User: How does an antibody grip a patch crowded with glutamates, whose charges are costly to pull out of water? The target is the histidine triad nucleotide-binding protein of Entamoeba histolytica.

Target: MADSCIFCKIAQKQIPSTIVYEDDEIFAFKDINPIAPIHILVIPKQHIASLNEITEENEAFIGKVLYKVSLIGKKECPEGYRVVNNIGEDAGQTVKHIHFHILGGKKLAWDKL

Starting Fv: VH: QVQLQESGPGLVKPSETLSLTCTVSGFPVGSGNWHWVRQAPGKGLEWLGVILRGGDTYYNTPFTSRLTISVDTSKNQFSLKLSSVTAADTAVYYCARFSTKTGVHWGQGTLVTVSS VL: EIVLTQSPDFQSVTPKEKVTITCRASQSVNKLLHWYQQKPDQSPKLLIKHATTLESGIPSRFSGSGSGTDFTLTINSLEAEDAATYYCQQGFSVRSTFGQGTKLEIK

The predicted pose of the binder on its target:
Amino acid sequence: MADSCIFCKIAQKQIPSTIVYEDDEIFAFKDINPIAPIHILVIPKQHIASLNEITEENEAFIGKVLYKVSLIGKKECPEGYRVVNNIGEDAGQTVKHIHFHILGGKKLAWDKL
Amino acid sequence: QVQLQESGPGLVKPSETLSLTCTVSGFPVGSGNWHWVRQAPGKGLEWLGVILRGGDTYYNTPFTSRLTISVDTSKNQFSLKLSSVTAADTAVYYCARFSTKTGVHWGQGTLVTVSS
Amino acid sequence: EIVLTQSPDFQSVTPKEKVTITCRASQSVNKLLHWYQQKPDQSPKLLIKHATTLESGIPSRFSGSGSGTDFTLTINSLEAEDAATYYCQQGFSVRSTFGQGTKLEIK
């Protein structure tokens, strides 16, 4: 466990959150500052800082996480959803724990990137 | 088929920089992930760091300020520099590849002694 | 950092006996836990990869079990050449780690 990681603390329920889904491997919760009607964060319970730390040795793990993202996205946003993963400072990553944004519940503009 | 061989000085003075090179045979160095591991006399294996395909480096936390791992694709080598050494850095140093899918390979190891 | 703790640190064993070595991870490494054998003045040798898969050329008396945080290496009928130090290693994190080692000696 990373002592300073807010997402590790959320997954261990040391910090309150609105839980959307949980199993042995992943934790999904509502973003407290949503940018769409549905804004969910999906994180692995294991601490990996970003996709840059995925290698051929652990690649199957991230595939399992993405499968769960798809299950949650289909359930919460049946009309469609956007999955966003930000890596590094230019992409706006502020928490160094892999998290996937699920955004939906409205038509999402593409030309704002 | 893949072979790794460490090279460098066996004796380094305290406060100086320990510098080692690993020569890779049978595999392009730019296509792999390359590790350094050390073992102090009579002690266990200590992972030092890795350089990933693409150049990103990750170091064991106590070494973050002192350790640099780099790749030289023209010589098919990767290297380790450990600055400000003390007697505690005396160890056998191994270069290694930890691909459980295509092969785990270790160099034979080289003893580096830090002594006046 | 993922800490791997082996047990025991040392064991003196009789040939033909079954030997069990454990490795506990401070957080889950799924099945990305590997076992090595190291004899004096030699590089480590991979025995078991992915917790349970025997590496090619390794005798079948070696086996591995476990997933998540608790792992076991078993030597079913110890041979004299199995006297060595054994290490677990996790490959889940880019910052790989090793257990502290378990030394086996023959009585």

Model: It starts with polar partners. Light R95 pairs with target E53, heavy N33 with E56, heavy T100 with E57 and heavy K101 with E59, while light F92 covers a greasier patch nearby. Binder residues are marked heavy or light, unmarked ones are the target's, and numbering is sequential along each chain. Every structure and outcome here is a computed prediction, not a measurement.

User: Light N30 hydrogen-bonds to target Q46. What would you expect from light N30H?

Model: Expect roughly unchanged binding. The histidine bonds to E25 instead and rests against E25 and F61, apparently an even trade. The start remains the working design, the one each swap is judged against.

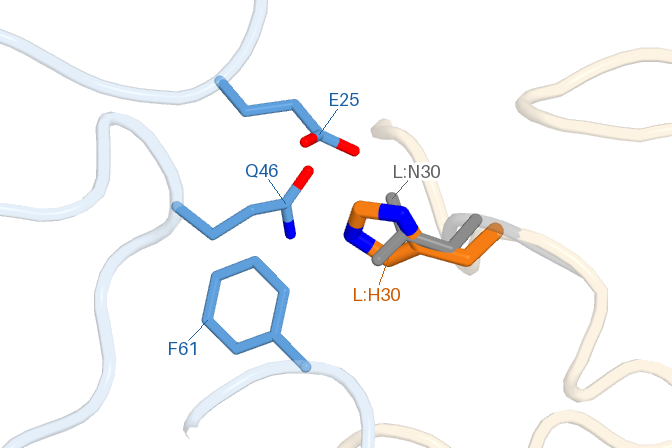
Light N30H beside target E25, Q46 and F61, with the old side chain gray, the new one orange and target residues blue. Here and below, any dashes link polar atoms that lie close in one sampled model; only those that persist from model to model count as bonds in the text.

User: Which way does binding move with heavy N33E + heavy Y58H + heavy F98L + light N30F? In order, the old residues bond to E56, lie against E53, graze E57 and bond to Q46.

Model: It is predicted to stay flat. Heavy E33 and heavy H58 bond to the backbones of E56 and N52, and light F30 covers E25, Q46 and F61. Repulsion between heavy E33 and target E56 may offset any gain.

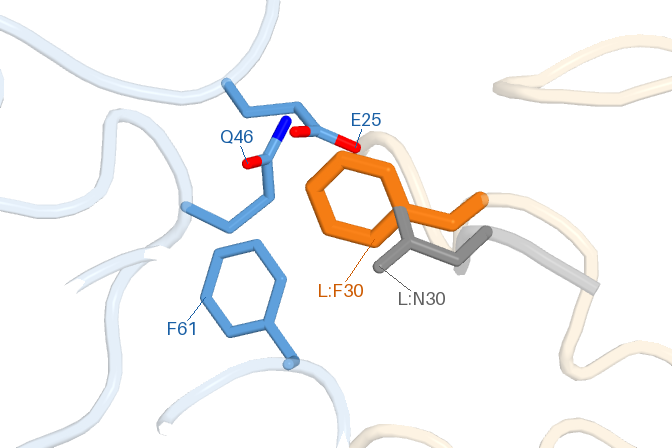
Light N30F beside target E25, Q46 and F61.

User: Predict the outcome of heavy F98L alone, where the phenylalanine only grazes E57.

Model: Complex formation is predicted to be unaffected. Leucine also just grazes E57, so neither probably contributes much directly.

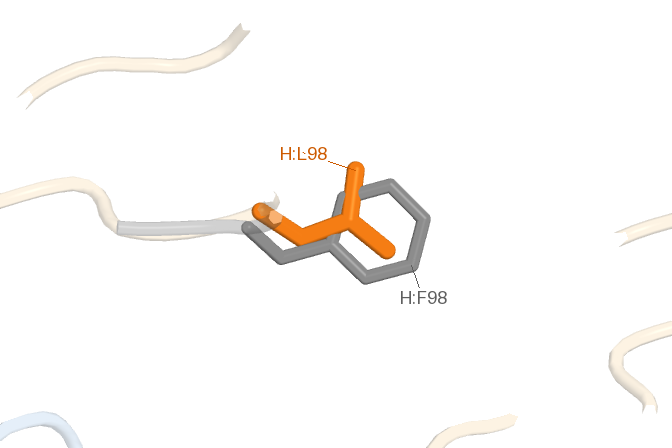
Heavy F98L, with no target residue near enough to draw.

User: In which direction does heavy F98L + light G91S push binding? Both old residues scarcely reach E57.

Model: Upward, in the prediction, and this becomes the working design. Light S91 nestles against E57 and hydrogen-bonds to it, while heavy S99 gains a bond to E56. Since the leucine alone is neutral, the likely cause is a small hydroxyl satisfying the carboxylate.

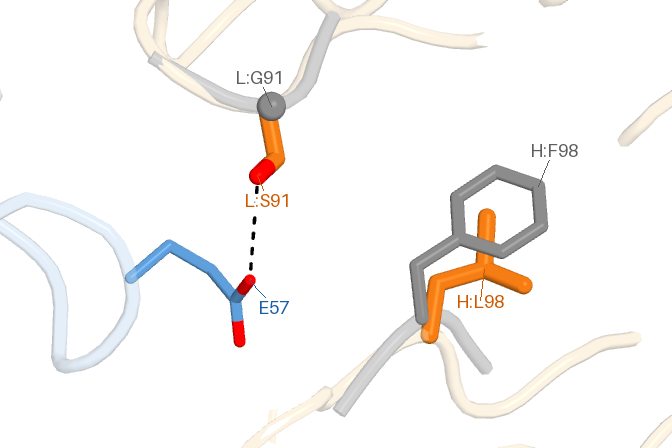
Light G91S + heavy F98L with target E57.

User: Light N30 now bonds to E25 and Q46. What would you expect from light N30Y?

Model: Expect about the same binding. Tyrosine bonds to E25 and K64 but gives up Q46, probably just exchanging partners.

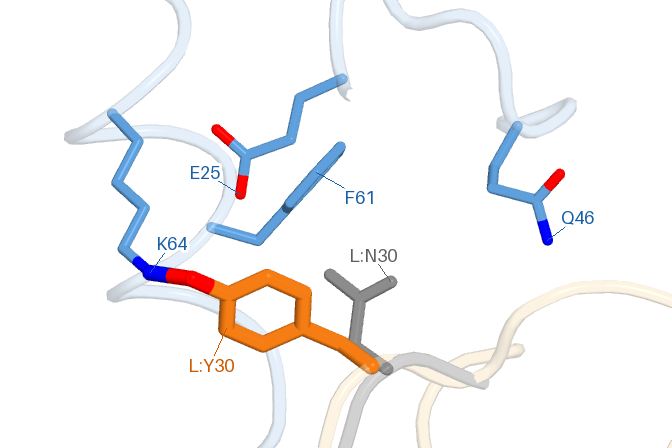
Light N30Y among target E25, Q46, F61 and K64.

User: Light V94 sits against E53. Which way does binding move with light V94Y?

Model: Sharply downward, as modelled. No reliable bound arrangement emerges, so new contacts cannot be read. The ring may be too large for the space.

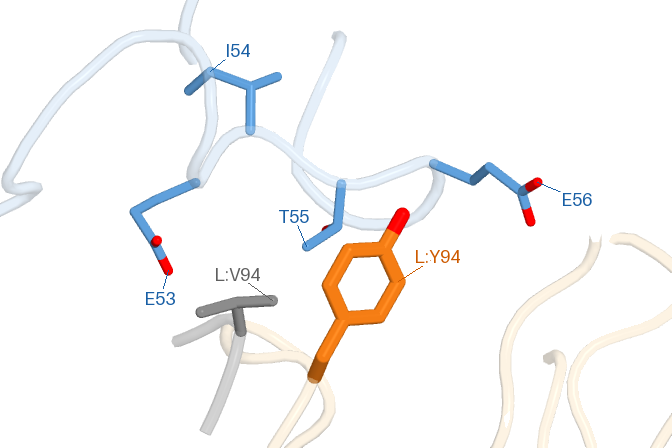
Light V94Y near target E53, I54, T55 and E56.

User: Light F92 lies against Q46, I48 and F61, and its backbone bonds to N58. Predict the outcome of light F92M.

Model: Complex formation is predicted to be disfavoured. Methionine keeps the other contacts but loses I48. A flexible chain probably covers this patch less well than a flat ring.

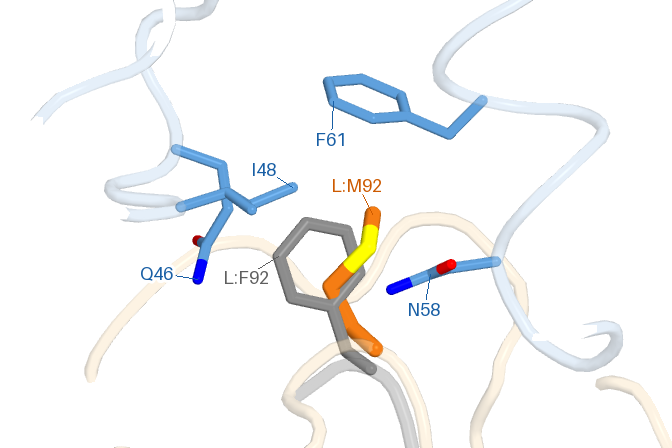
Light F92M with target Q46, I48, N58 and F61.

User: Where does heavy D56Q + heavy T102R push binding? The old residues brush N52 and E56, respectively.

Model: Nowhere; predicted binding stays put. Heavy R102 forms a salt bridge with E56, but heavy T100 loses its packing against E57, which may cancel the benefit.

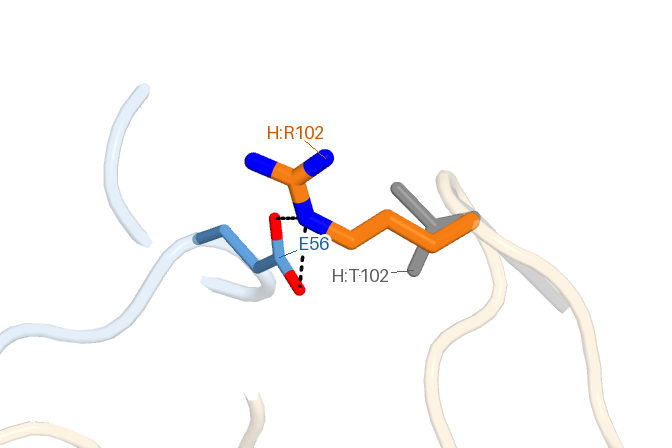
Heavy T102R beside target E56.

User: What would you expect from heavy G54S + heavy D56S + heavy S99N + light S91R? The first position has no steady contact, the second brushes N52, and the serines bond to E56 and E57.

Model: Expect much weaker binding. Light R91 makes a salt bridge with E57, but heavy N99 loses the E56 bond, and neighbouring packing on both glutamates loosens. Crowding is plausible, though no single swap can be blamed.

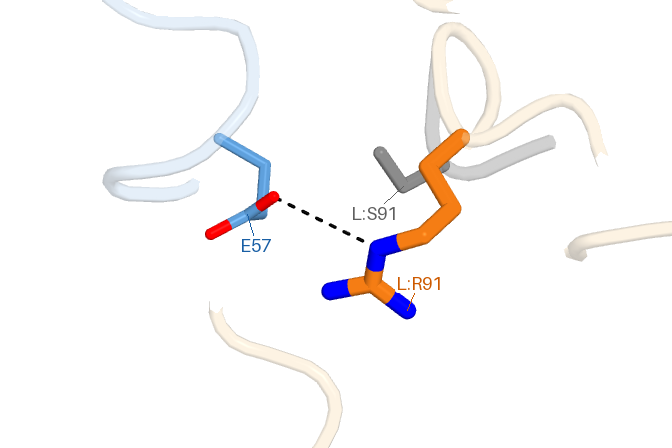
Light S91R beside target E57.

User: Which way does binding move with heavy S31G + heavy Y58H? The serine has no steady contact; the tyrosine lies against E53 and bonds to the N52 backbone.

Model: Downward, by prediction. Heavy H58 merely brushes N52, and heavy L52 comes off T55. Losing the tyrosine's reach seems the likelier cause, although glycine could also loosen its own loop.

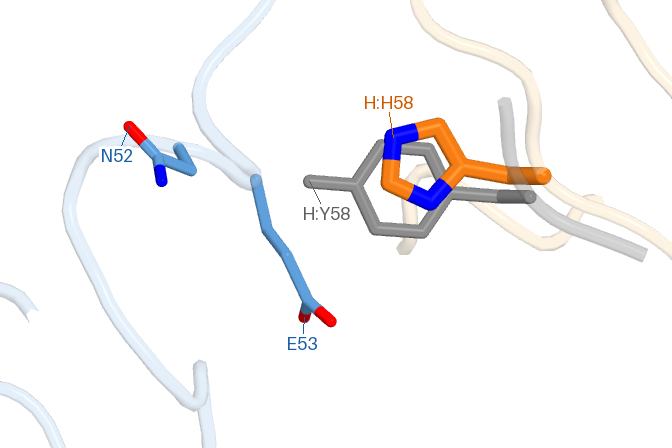
Heavy Y58H with target N52 and E53.

User: Predict the outcome of heavy N33E + heavy G54S + light N30S + light S91R. Heavy N33 now grazes T55, heavy G54 lacks a partner, light N30 bonds to E25 and Q46, and light S91 to E57.

Model: Complex formation is predicted to be slightly disfavoured. Both light positions lose their hydrogen bonds. Heavy E33 settles against T55 and E56 and bonds to the latter's backbone, perhaps partly compensating despite the like charges.

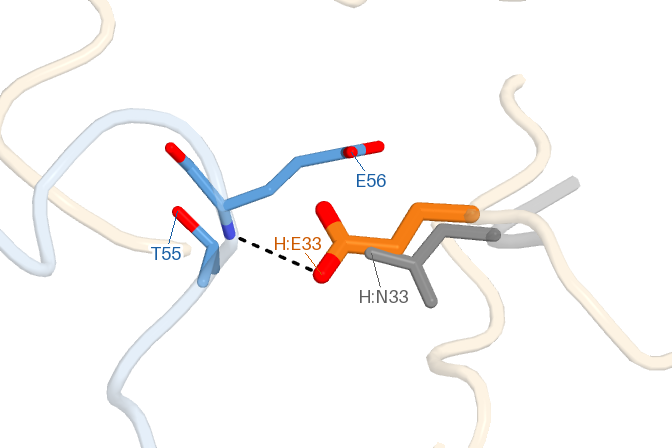
Heavy N33E with target T55 and E56.

User: Where does heavy D56Y + heavy L98F + heavy S99Y + light F92S push binding? In order, the old residues graze N52, graze E57, bond to E56 and cover the F61 patch.

Model: Far downward, in the prediction, with no trustworthy placement on the target. Removing the light F92 ring while adding bulk near E56 could explain it, but the effects cannot be separated.

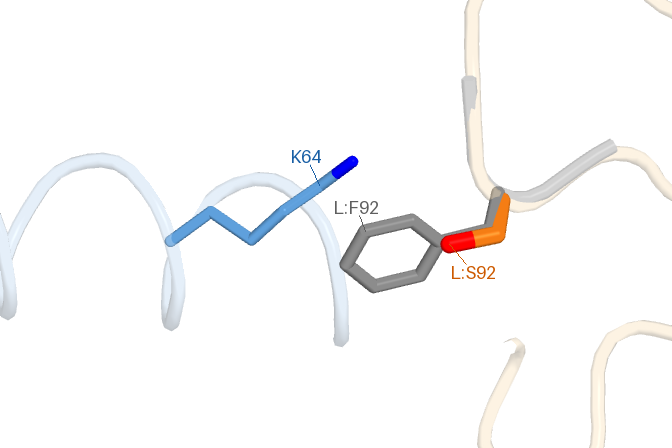
Light F92S near target K64, with the old binder laid onto the new pose.

User: What would you expect from heavy T100Y + heavy K101A + light F92I + light V94H? These positions hold E57, E59, the F61 patch and E53, respectively.

Model: Expect far weaker binding. The docking becomes uncertain, probably because several anchors change at once.

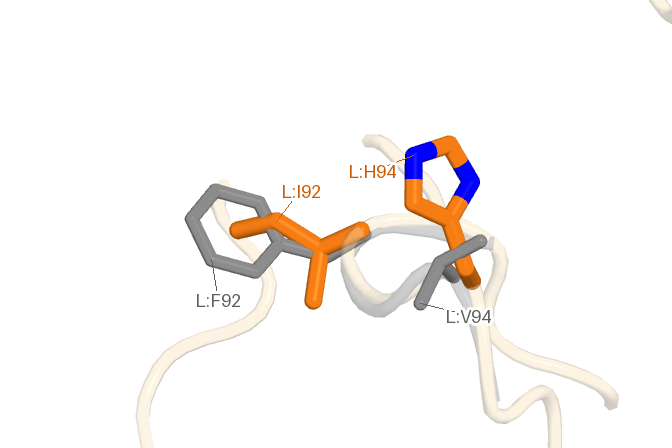
Light F92I + light V94H, with the old binder laid onto the new pose and no target residue near enough to draw.

User: Which way does binding move with light N30H in the present working design, where the asparagine bonds to E25 and Q46?

Model: Upward, as predicted here, and the swap is kept. Histidine retains both bonds and adds packing against F61, though light F92 slips off I48. In the starting design this swap drops the Q46 bond and is neutral, so the benefit may depend on adding a ring while holding both partners.

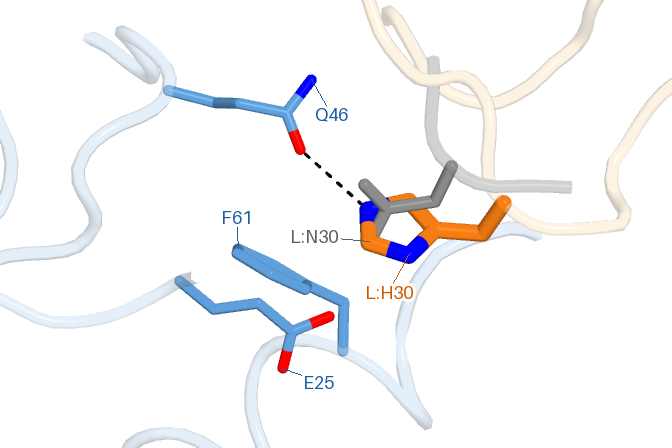
Light N30H beside target E25, Q46 and F61.

User: Heavy T102 now has no steady contact. Predict the outcome of heavy T102R alone.

Model: It is predicted to leave complex formation unaffected. Arginine again bridges to E56, but the attraction may only repay the cost of shedding water and fixing a long side chain.

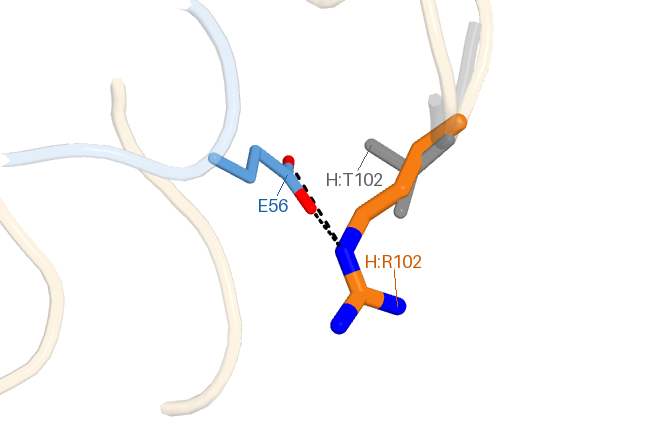
Heavy T102R beside target E56.

User: Where does heavy P28S + heavy G54S + heavy D56N + heavy T102R push binding? Among the old residues, only the aspartate even brushes the target, at N52.

Model: Slightly upward, by prediction, and all four enter the working design. Only heavy R102 adds contacts, packing and pairing with E56. That swap is neutral alone, so the contacts do not explain the gain.

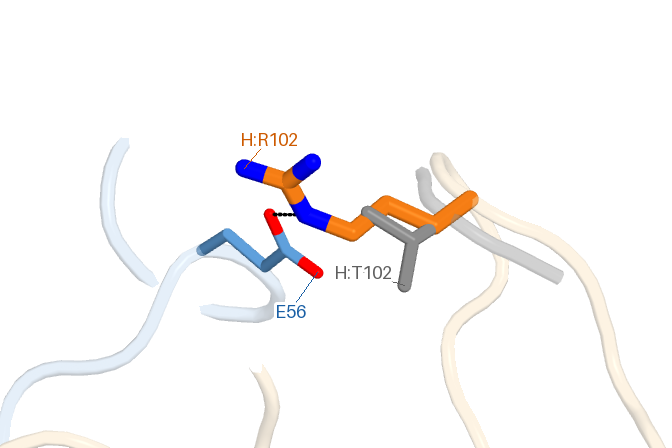
Heavy T102R with target E56.

User: What would you expect from heavy N56S + heavy S99R? The asparagine brushes N52, and the serine bonds to E56.

Model: Expect much weaker binding. Heavy R99 forms a salt bridge with E56, while heavy K101 and heavy R102 lose their hold on it. The newcomer probably displaces its neighbours.

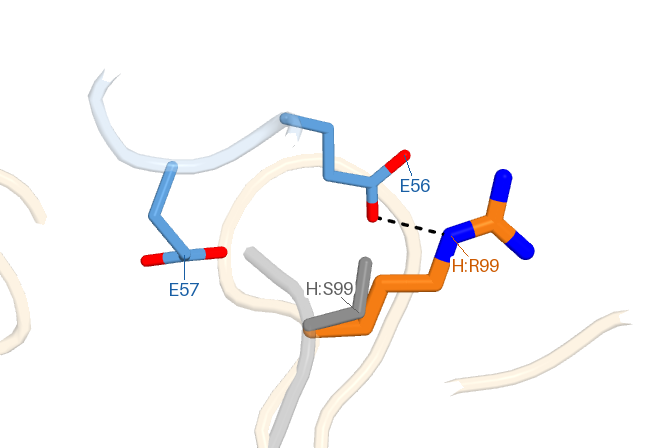
Heavy S99R with target E56 and E57.

User: Which way does binding move with heavy R102T + light S91R? The old arginine pairs with E56, and the serine bonds to E57.

Model: Downward, as modelled. The E56 bridge goes, and although light R91 bridges to E57, heavy T100 and light L32 stop packing there. Arginine seems too bulky for the serine's niche.

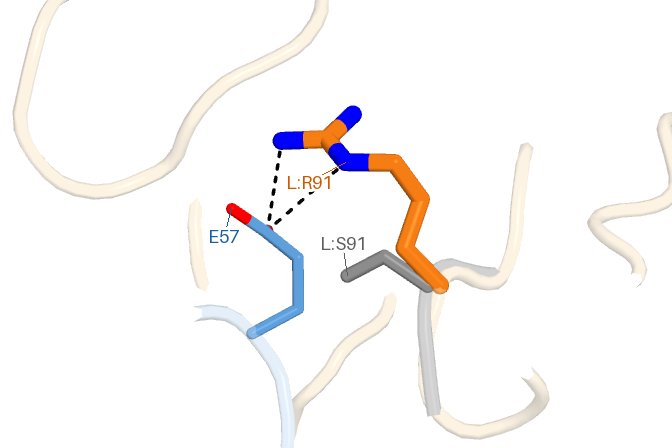
Light S91R beside target E57.

User: Predict the outcome of heavy Y58R + light V94S. Both old residues lie against E53, and the tyrosine also bonds to the N52 backbone.

Model: Complex formation is predicted to be strongly disfavoured. Arginine keeps the N52 bond and bridges to E53, and serine bonds to E53, yet packing is lost on T55, E56 and E57. Polar links apparently cannot replace the snug fit.

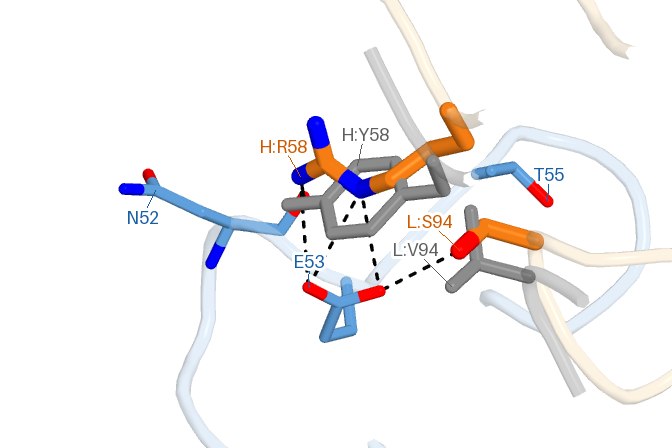
Heavy Y58R + light V94S with target N52, E53 and T55.

User: Which design is best overall, and what does this target want?

Model: The best carries heavy P28S + heavy G54S + heavy D56N + heavy F98L + heavy T102R + light N30H + light G91S. It is predicted to bind far better than the start, with a confidently modelled interface.

Final Fv: VH: QVQLQESGPGLVKPSETLSLTCTVSGFSVGSGNWHWVRQAPGKGLEWLGVILRSGNTYYNTPFTSRLTISVDTSKNQFSLKLSSVTAADTAVYYCARLSTKRGVHWGQGTLVTVSS VL: EIVLTQSPDFQSVTPKEKVTITCRASQSVHKLLHWYQQKPDQSPKLLIKHATTLESGIPSRFSGSGSGTDFTLTINSLEAEDAATYYCQQSFSVRSTFGQGTKLEIK

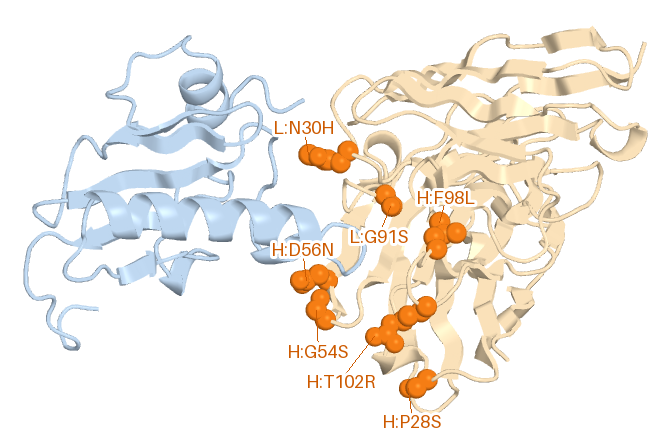
The final complex, with the target pale blue, the binder pale orange and side chains that differ from the start as orange spheres.

The predictions favour small hydroxyl side chains at the central glutamates: heavy S99 for target E56, and heavy T100 and light S91 for E57. Positive partners sit at light R95 for E53, heavy K101 for E59 and heavy R102 for E56, though the last brings no clear gain alone.

They also favour close packing: aromatic light F92 over Q46 and F61, the polar ring of light H30 between E25, Q46 and F61, heavy Y58 and compact light V94 against E53, and heavy L52 against T55.

They argue against tyrosine at light 94 and against losing the ring at light 92. On the less direct evidence of combined swaps, they also discourage arginine at light 91 or heavy 99, and trading the packing around E53 for polar links. Even on this acidic surface, designs that gain a salt bridge while losing the surrounding fit are predicted to bind more weakly.